# Fitting a minibinder to a HigA antidote protein

The surface this binder covers is mostly helical, with a hydrophobic patch at its centre. A row of glutamates borders the patch, as do a pair of arginines and a tyrosine-bearing N-terminal segment. It belongs to an addiction module antidote protein of the HigA family, from Bacteroidales.

Target sequence: MNELTAYIPTHPGAVIKEELEYRQISQKKFAELVSMPYSMLNEILNGKRPVSAEFALSVEAALGISADLLGRMQTRYNFTLARKDQKTLARLDAIRNICASLL

The binder has 93 residues and meets this surface mainly through helix 3, with help from helix 1.

Starting design: SDPLIDEFMKVAEELLKELIKLLKANKNKKVRKAILEKQIAKLQKAYAEHKEKAGGDQDKRNLLEEIAFVSKVKFQKAQREIDEAIEAELAGQ

A model of the two together, with the target as the first chain:
């Protein structure tokens, strides 16, 4: 396990949510600005839906937050959760055992 | 854990603790805003110093950038929450 994974990742939606609060931009207004349904935006900002590349670029255009940073945050968040998922861990162990027996 | 990453995380945590203490001690909203701006500047200076120490290690530079950005958001959230608490206290008078 790499020691860099000890840092607890933040869903990029949570950061975007706080930036909107800081700038006093309502979620409804922002959904209109980026041409997204309010419910979909709310799910992203609450960490229930991933930040897509297209949405990250819209955020960069609107708020100046690096889309590349947002994408890296989402990727690291996804892998950190997947690596801790017990069903995934079990499947990975099964794969490793099969591949080891093929040698 | 990487010592460079751990050091920066500790610096960011200490800056946040100091920020919260300073914000709670000041009843003037304009002063609290100036305190936040100064604390963000300290965070950005520490980030630049640690990024320089990382050199060409892109993985460390990327993680430092993420930590700095999340920390800045935590500073802003702390100021907003403390402003709200002080405003509510004053409204109850």
């Amino acid at each position: 396990m790499n020691e860099l994974t000890a840092y607890i990742p933040t869903h990029p939606g949570a950061v975007i949510k706080e930036e909107l609060e800081y700038r006093q931009i309502s979620q409804k207004k922002f959904a209109e600005l980026v041409s997204m349904p309010y419910s979909m935006l709310n799910e992203i900002l609450n960490g229930k839906r991933p930040v897509s590349a297209e949405f990250a670029l819209s955020v960069e255009a609107a708020l100046g937050i690096s889309a590349d940073l947002l994408g890296r945050m989402q990727t690291r968040y996804n892998f950190t959760l997947a690596r801790k998922d017990q069903k995934t861990l079990a499947r990975l162990d099964a794969i490793r055992n099969i591949c080891a027996s093929l040698l | 854990s990487d010592p460079l990453i751990d050091e920066f995380m500790k610096v960011a945590e200490e800056l946040l603790k100091e920020l919260i203490k300073l914000l709670k001690a000041n009843k003037n909203k304009k002063v609290r805003k100036a305190i936040l701006e100064k604390q963000i500047a300290k965070l950005q200076k520490a980030y630049a110093e640690h990024k320089e120490k990382a050199g060409g290690d892109q993985d460390k530079r990327n993680l430092l950038e993420e930590i700095a950005f999340v920390s800045k958001v935590k500073f802003q959230k702390a100021q907003r929450e403390i402003d709200e608490a002080i405003e509510a206290e004053l409204a109850g008078q």

All structures and binding effects described here are computed, not measured. Each trial makes a pair of replacements in the baseline, the best design so far, so explanations that single out either one are inferences. Replaced residues always belong to the binder.

## The central patch and its borders

Trial 1 changes Asp2 to Phe and Phe69 to Val, and computed binding goes down. Position 2, in a loop, has no lasting target contact. On helix 3, Phe69 lies against the target's Val15, Ile65, Leu69 and Met73. Valine reaches only Val15 and Leu69, and the binder shifts, suggesting that this side chain is too small for the patch.

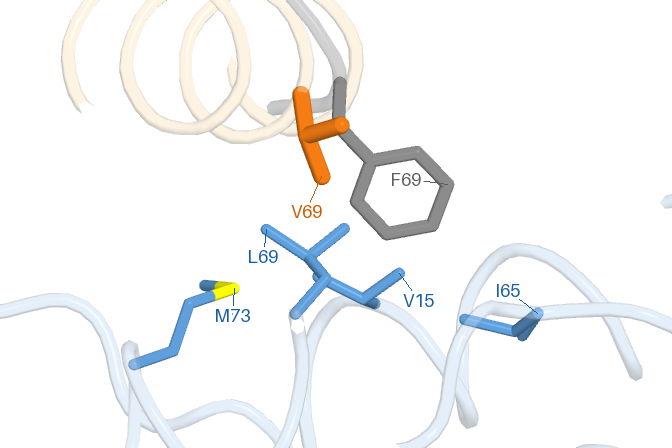
Phe69 to Val, with the old side chain gray, the new one orange, and target Val15, Ile65, Leu69 and Met73 blue. Only one of the repeated predictions is pictured each time, with dashes for its possible hydrogen bonds; the text follows the consensus of the predictions, so the two can differ.

Trial 2, Ser1 to Thr with Val70 to Ala, is predicted to be harmless but brings no gain, so the baseline stays. Position 1 is outside the interface. Val70, on helix 3, only grazes the target, while alanine settles against target Thr10 as the binder moves. A small side chain seems sufficient here.

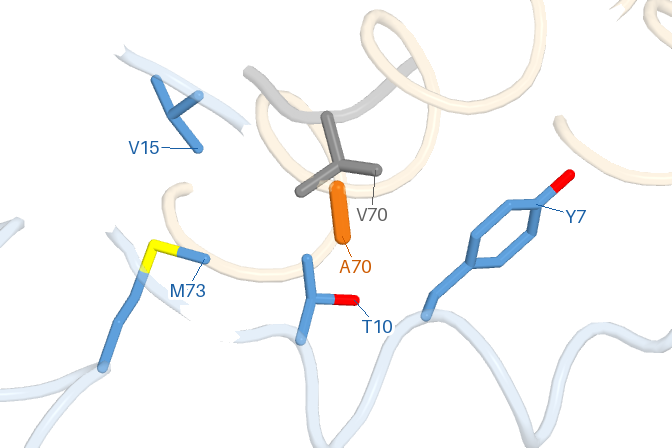
Val70 to Ala beside target Tyr7, Thr10, Val15 and Met73.

With Gln76 to Lys and Glu81 to Ile, both on helix 3, trial 3 scores above the baseline, and both replacements are carried forward. Lysine keeps glutamine's contact with target Tyr22 and adds a salt bridge to target Glu19. That charge pairing is the likelier cause, since position 81 engages the target in neither form.

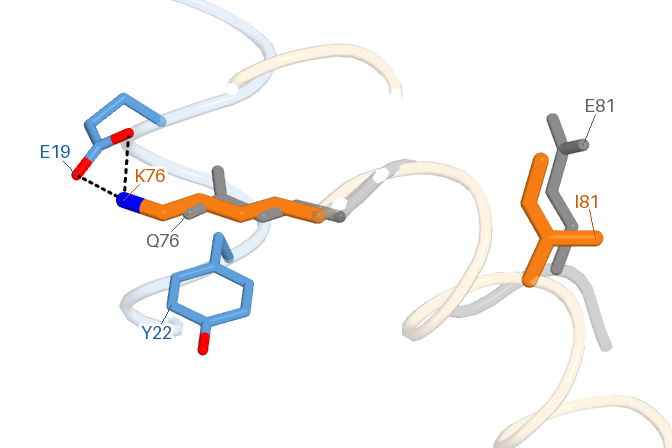
Gln76 to Lys and Glu81 to Ile, with target Glu19 and Tyr22.

## The target's N-terminal segment

In trial 4, Asp6 to Gly and Ile67 to Leu are predicted to be harmful together. Leucine, like isoleucine, rests on target Tyr7, but the binder's Met9 and Glu66 lose their hold on that tyrosine. Asp6 only brushes the target and glycine makes no lasting contact, though its flexibility may loosen helix 1.

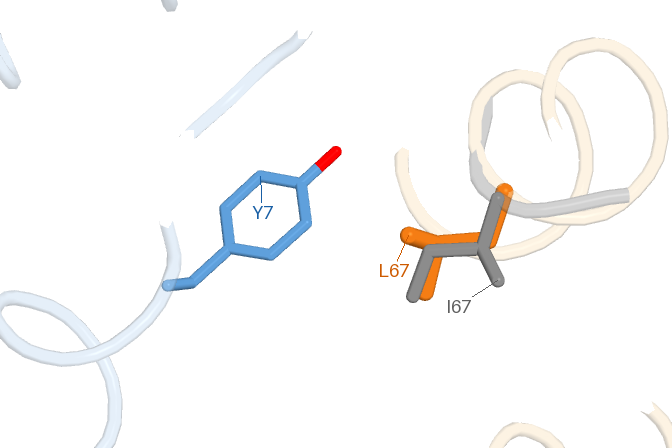
Ile67 to Leu next to target Tyr7.

Trial 5 changes Met9 to Phe and Val70 to Arg, and computed binding goes down sharply. Phenylalanine gives up methionine's packing on target Ala6 and Tyr7, and arginine merely skims target Ile8 and Thr10. The binder shifts, with its Glu66 and Ile67 also leaving Tyr7. A long, charged side chain may fit poorly where valine or alanine sits comfortably.

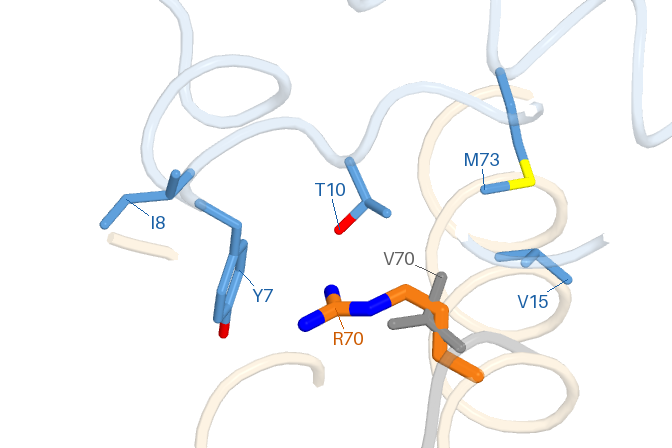
Val70 to Arg among target Tyr7, Ile8, Thr10, Val15 and Met73.

## The glutamate-rich helix

Trial 6, Lys77 to Asn with Arg80 to Phe, scores far below the baseline. On helix 3, Lys77 leans on target Glu18, and Arg80 forms salt bridges with target Glu18 and Glu21. Asparagine hardly reaches these residues, and phenylalanine meets target Gln24 instead. Removing positive charge opposite this acidic stretch probably explains the loss.

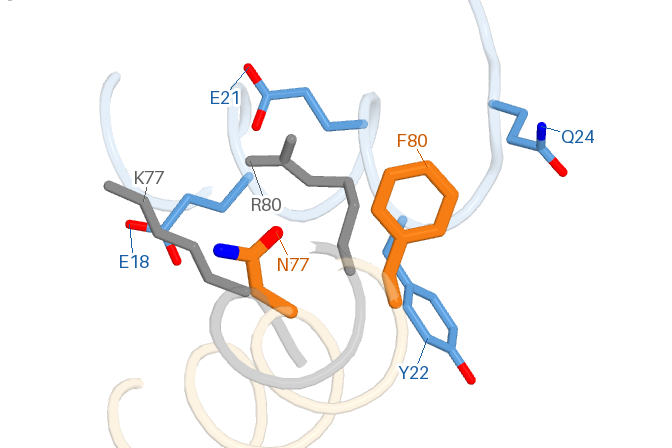
Arg80 to Phe and Lys77 to Asn, with target Glu18, Glu21, Tyr22 and Gln24.

Phe69 to Trp and Lys76 to Ala, paired in trial 7, are predicted to be very harmful. Tryptophan stays on the central patch but loses target Met73, while alanine gives up target Glu19 and Tyr22. The binder also shifts. This trial alone cannot say which replacement costs more.

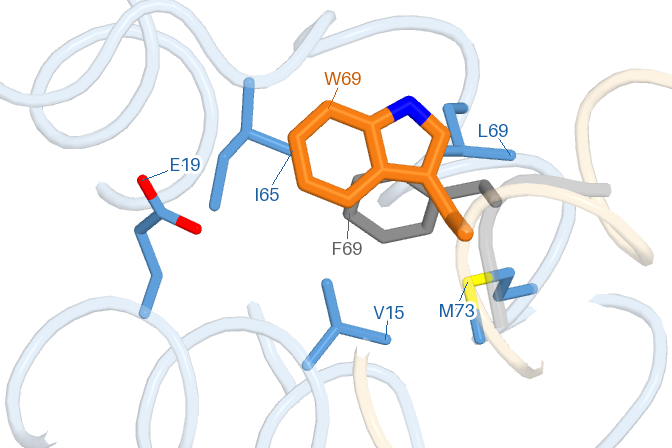
Phe69 to Trp, with target Val15, Glu19, Ile65, Leu69 and Met73.

Trial 8 changes Leu36 to Ile and Arg80 to Val, and scores below the baseline. Position 36, on helix 2, loses only a faint contact with target Tyr22. Valine at 80 packs against that tyrosine but cannot replace arginine's salt bridges, again suggesting that the glutamates prefer a polar partner.

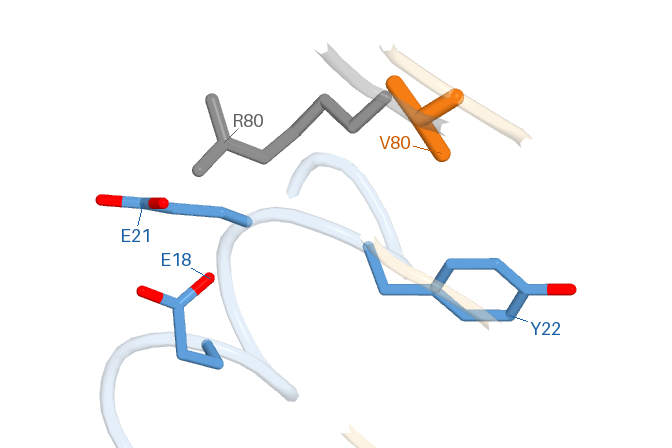
Arg80 to Val near target Glu18, Glu21 and Tyr22.

After Val73 to Gly and Phe75 to Ala in trial 9, computed binding goes up, and both join the baseline. Val73 presses on target Val15 and Glu18, which glycine scarcely reaches, and position 75 has no lasting contact either way. Glycine usually destabilizes a helix, but less bulk may let helix 3 seat better: binder Phe69 gains target Leu70, and binder Val70 gains target Thr10.

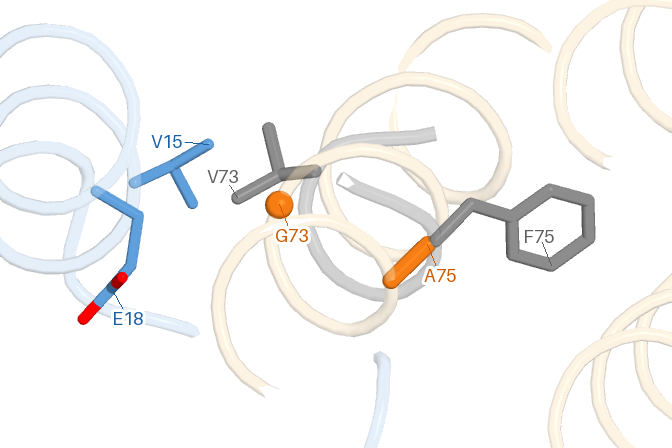
Val73 to Gly and Phe75 to Ala, with target Val15 and Glu18.

## Binder helix 1 and the central patch

Trial 10, Met9 to Gln with Ile81 to Glu, scores about level with the baseline and is not kept. Glutamine loses methionine's packing on target Leu4 and Tyr7, so those contacts appear dispensable. Position 81 remains outside the interface, and its apparently harmless reversal supports Lys76 as the source of the gain in trial 3.

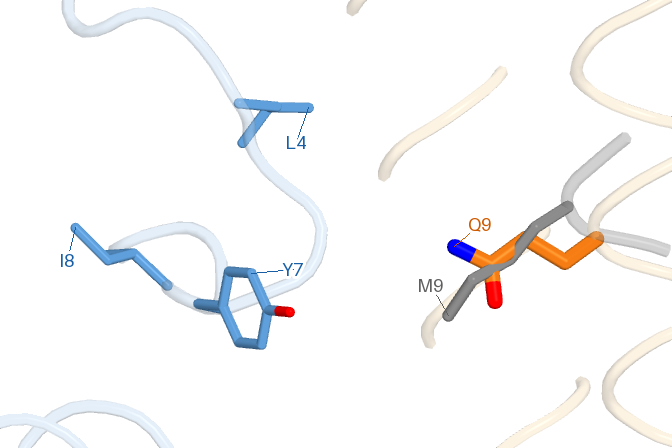
Met9 to Gln beside target Leu4, Tyr7 and Ile8.

Trial 11 combines Phe69 to Trp with Arg80 to His, and computed binding hardly moves, leaving the baseline in place. Tryptophan covers less of the patch, holding target Ile65 and Leu69. Histidine trades the salt bridge with target Glu18 for a hydrogen bond to target Glu21. Tryptophan's tolerance here points toward the loss of Lys76 in trial 7, although the baseline has since changed.

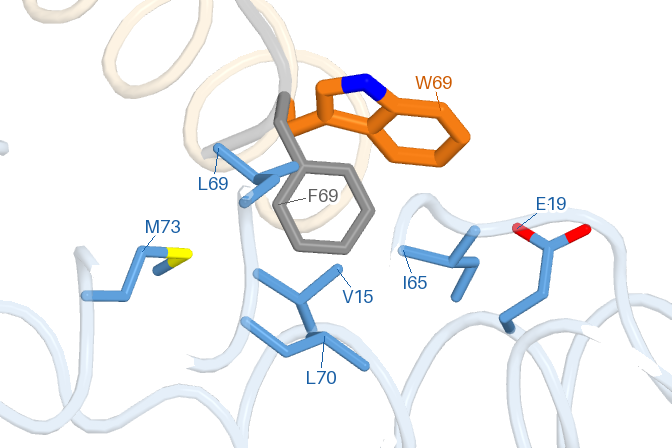
Phe69 to Trp amid target Val15, Glu19, Ile65, Leu69, Leu70 and Met73.

In trial 12, Glu13 to Asp with Gly92 to Asn is predicted to be helpful, and both are kept. Glu13, on helix 1, makes a backbone hydrogen bond with target Tyr7 but sits near the like charge of target Glu3. The shorter aspartate hydrogen-bonds to Tyr7 without that close approach, plausibly easing repulsion. Position 92, ending helix 3, stays off the target.

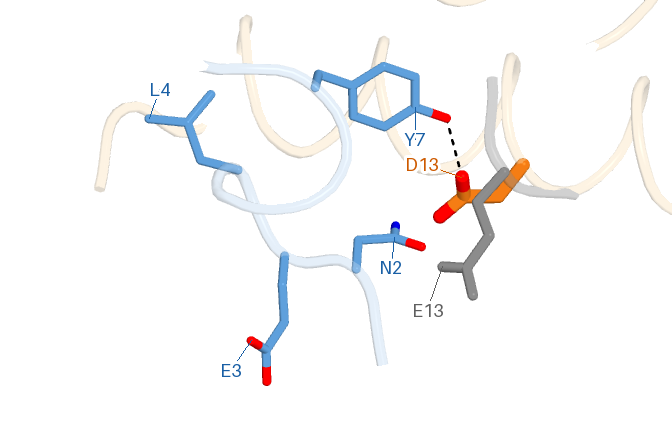
Glu13 to Asp, with target Asn2, Glu3, Leu4 and Tyr7.

Asp13 to Leu and Phe69 to Ile make trial 13 score below the baseline. Leucine touches target Glu3 but forfeits the hydrogen bond to target Tyr7. Isoleucine keeps only target Val15 and Leu69, just as valine does, which suggests that these branched side chains substitute poorly for a ring.

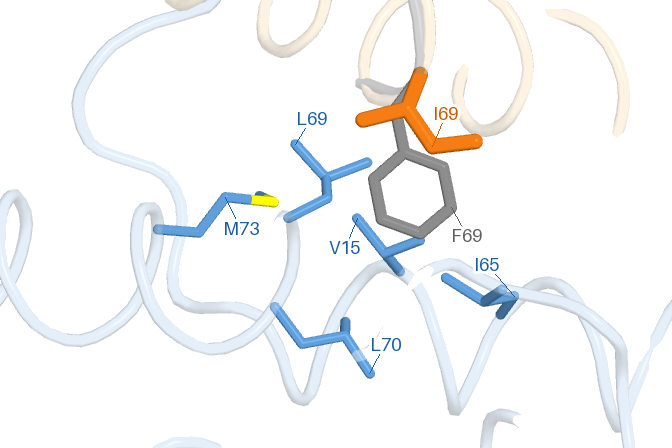
Phe69 to Ile against target Val15, Ile65, Leu69, Leu70 and Met73.

## The two charged edges

Trial 14, Lys33 to Ile with Glu66 to Ile, is predicted to be very harmful. In the baseline, Lys33 on helix 2 only grazes target Tyr22, whereas Glu66 on helix 3 lies against target Ile8 and Met73 and forms a salt bridge with target Arg76. Losing that bridge is a plausible cause, but the variant cannot be placed reliably on the target, so its contacts are unknown.

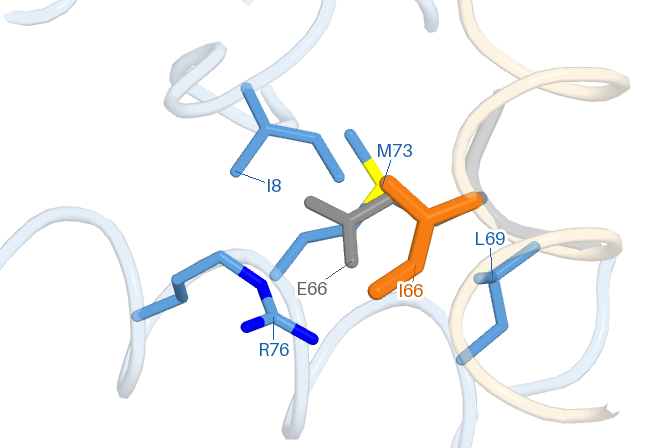
Glu66 to Ile, laid onto the baseline's pose, with target Ile8, Leu69, Met73 and Arg76.

Trial 15 changes Val31 to Thr and Asn62 to Asp, and scores about the same as the baseline, which stays. Position 31, on helix 2, is outside the interface. On helix 3, aspartate keeps asparagine's packing on target Arg72 and adds a salt bridge to it. The contacts do not explain why this brings no gain.

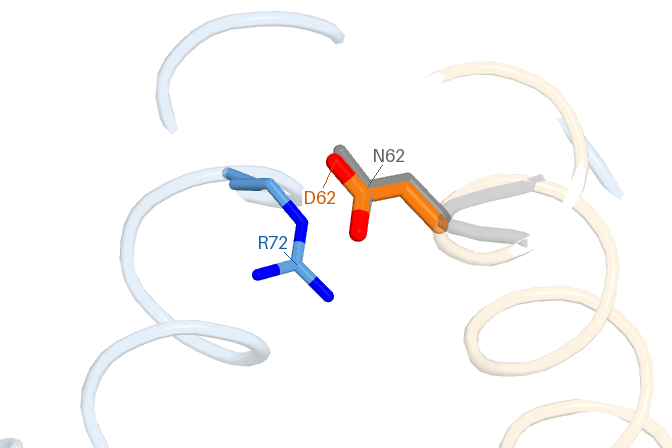
Asn62 to Asp beside target Arg72.

With Ile67 to Tyr and Lys76 to Arg in trial 16, computed binding goes down steeply. Arginine preserves lysine's contacts with target Glu19 and Tyr22. Tyrosine, however, abandons isoleucine's packing on target Tyr7 and hydrogen-bonds to target Arg76. The binder shifts, and its Met9 and Asp13 lose Tyr7 too, making the added bulk at 67 the likelier cause.

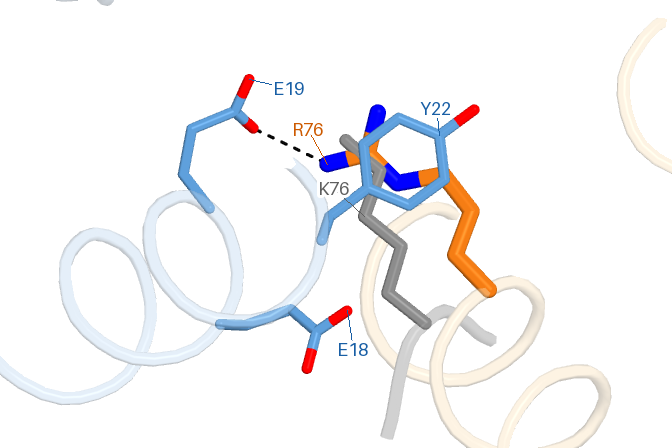
Lys76 to Arg near target Glu18, Glu19 and Tyr22.

## The whole interface

The best design comes from trial 12 and scores far above the start, with a confidently predicted interface. It carries Gln76 to Lys, Glu81 to Ile, Val73 to Gly, Phe75 to Ala, Glu13 to Asp and Gly92 to Asn.

Final design: SDPLIDEFMKVADELLKELIKLLKANKNKKVRKAILEKQIAKLQKAYAEHKEKAGGDQDKRNLLEEIAFVSKGKAKKAQRIIDEAIEAELANQ

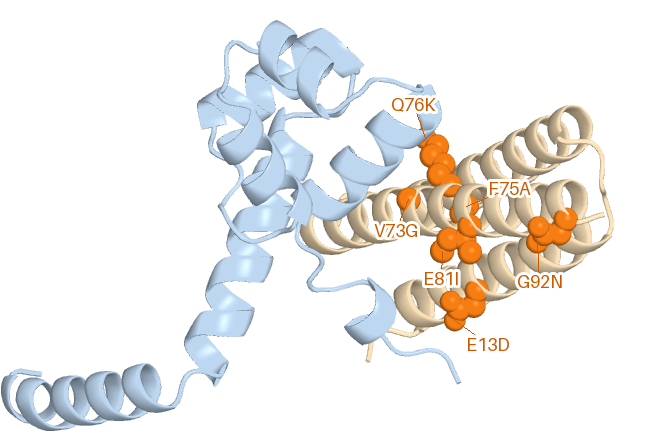
The final complex, with the target pale blue, the binder pale orange, and side chains that differ from the start as orange spheres.

The predictions favor an aromatic ring at binder position 69, with phenylalanine covering the hydrophobic patch most fully, and small neighbours at 70 and 73. Around that centre they favor complementary charge: binder Lys76, Lys77 and Arg80 facing the target's glutamates, and binder Glu66 facing target Arg76. Histidine also appears tolerable at 80. Target Tyr7 seems best served by isoleucine at 67 and a short hydrogen-bonding aspartate at 13.

Although every replacement is tested with a partner, the predictions argue against valine or isoleucine at binder position 69, bulky residues at 67 or 70, and nonpolar residues in place of the charges at 66, 76 and 80.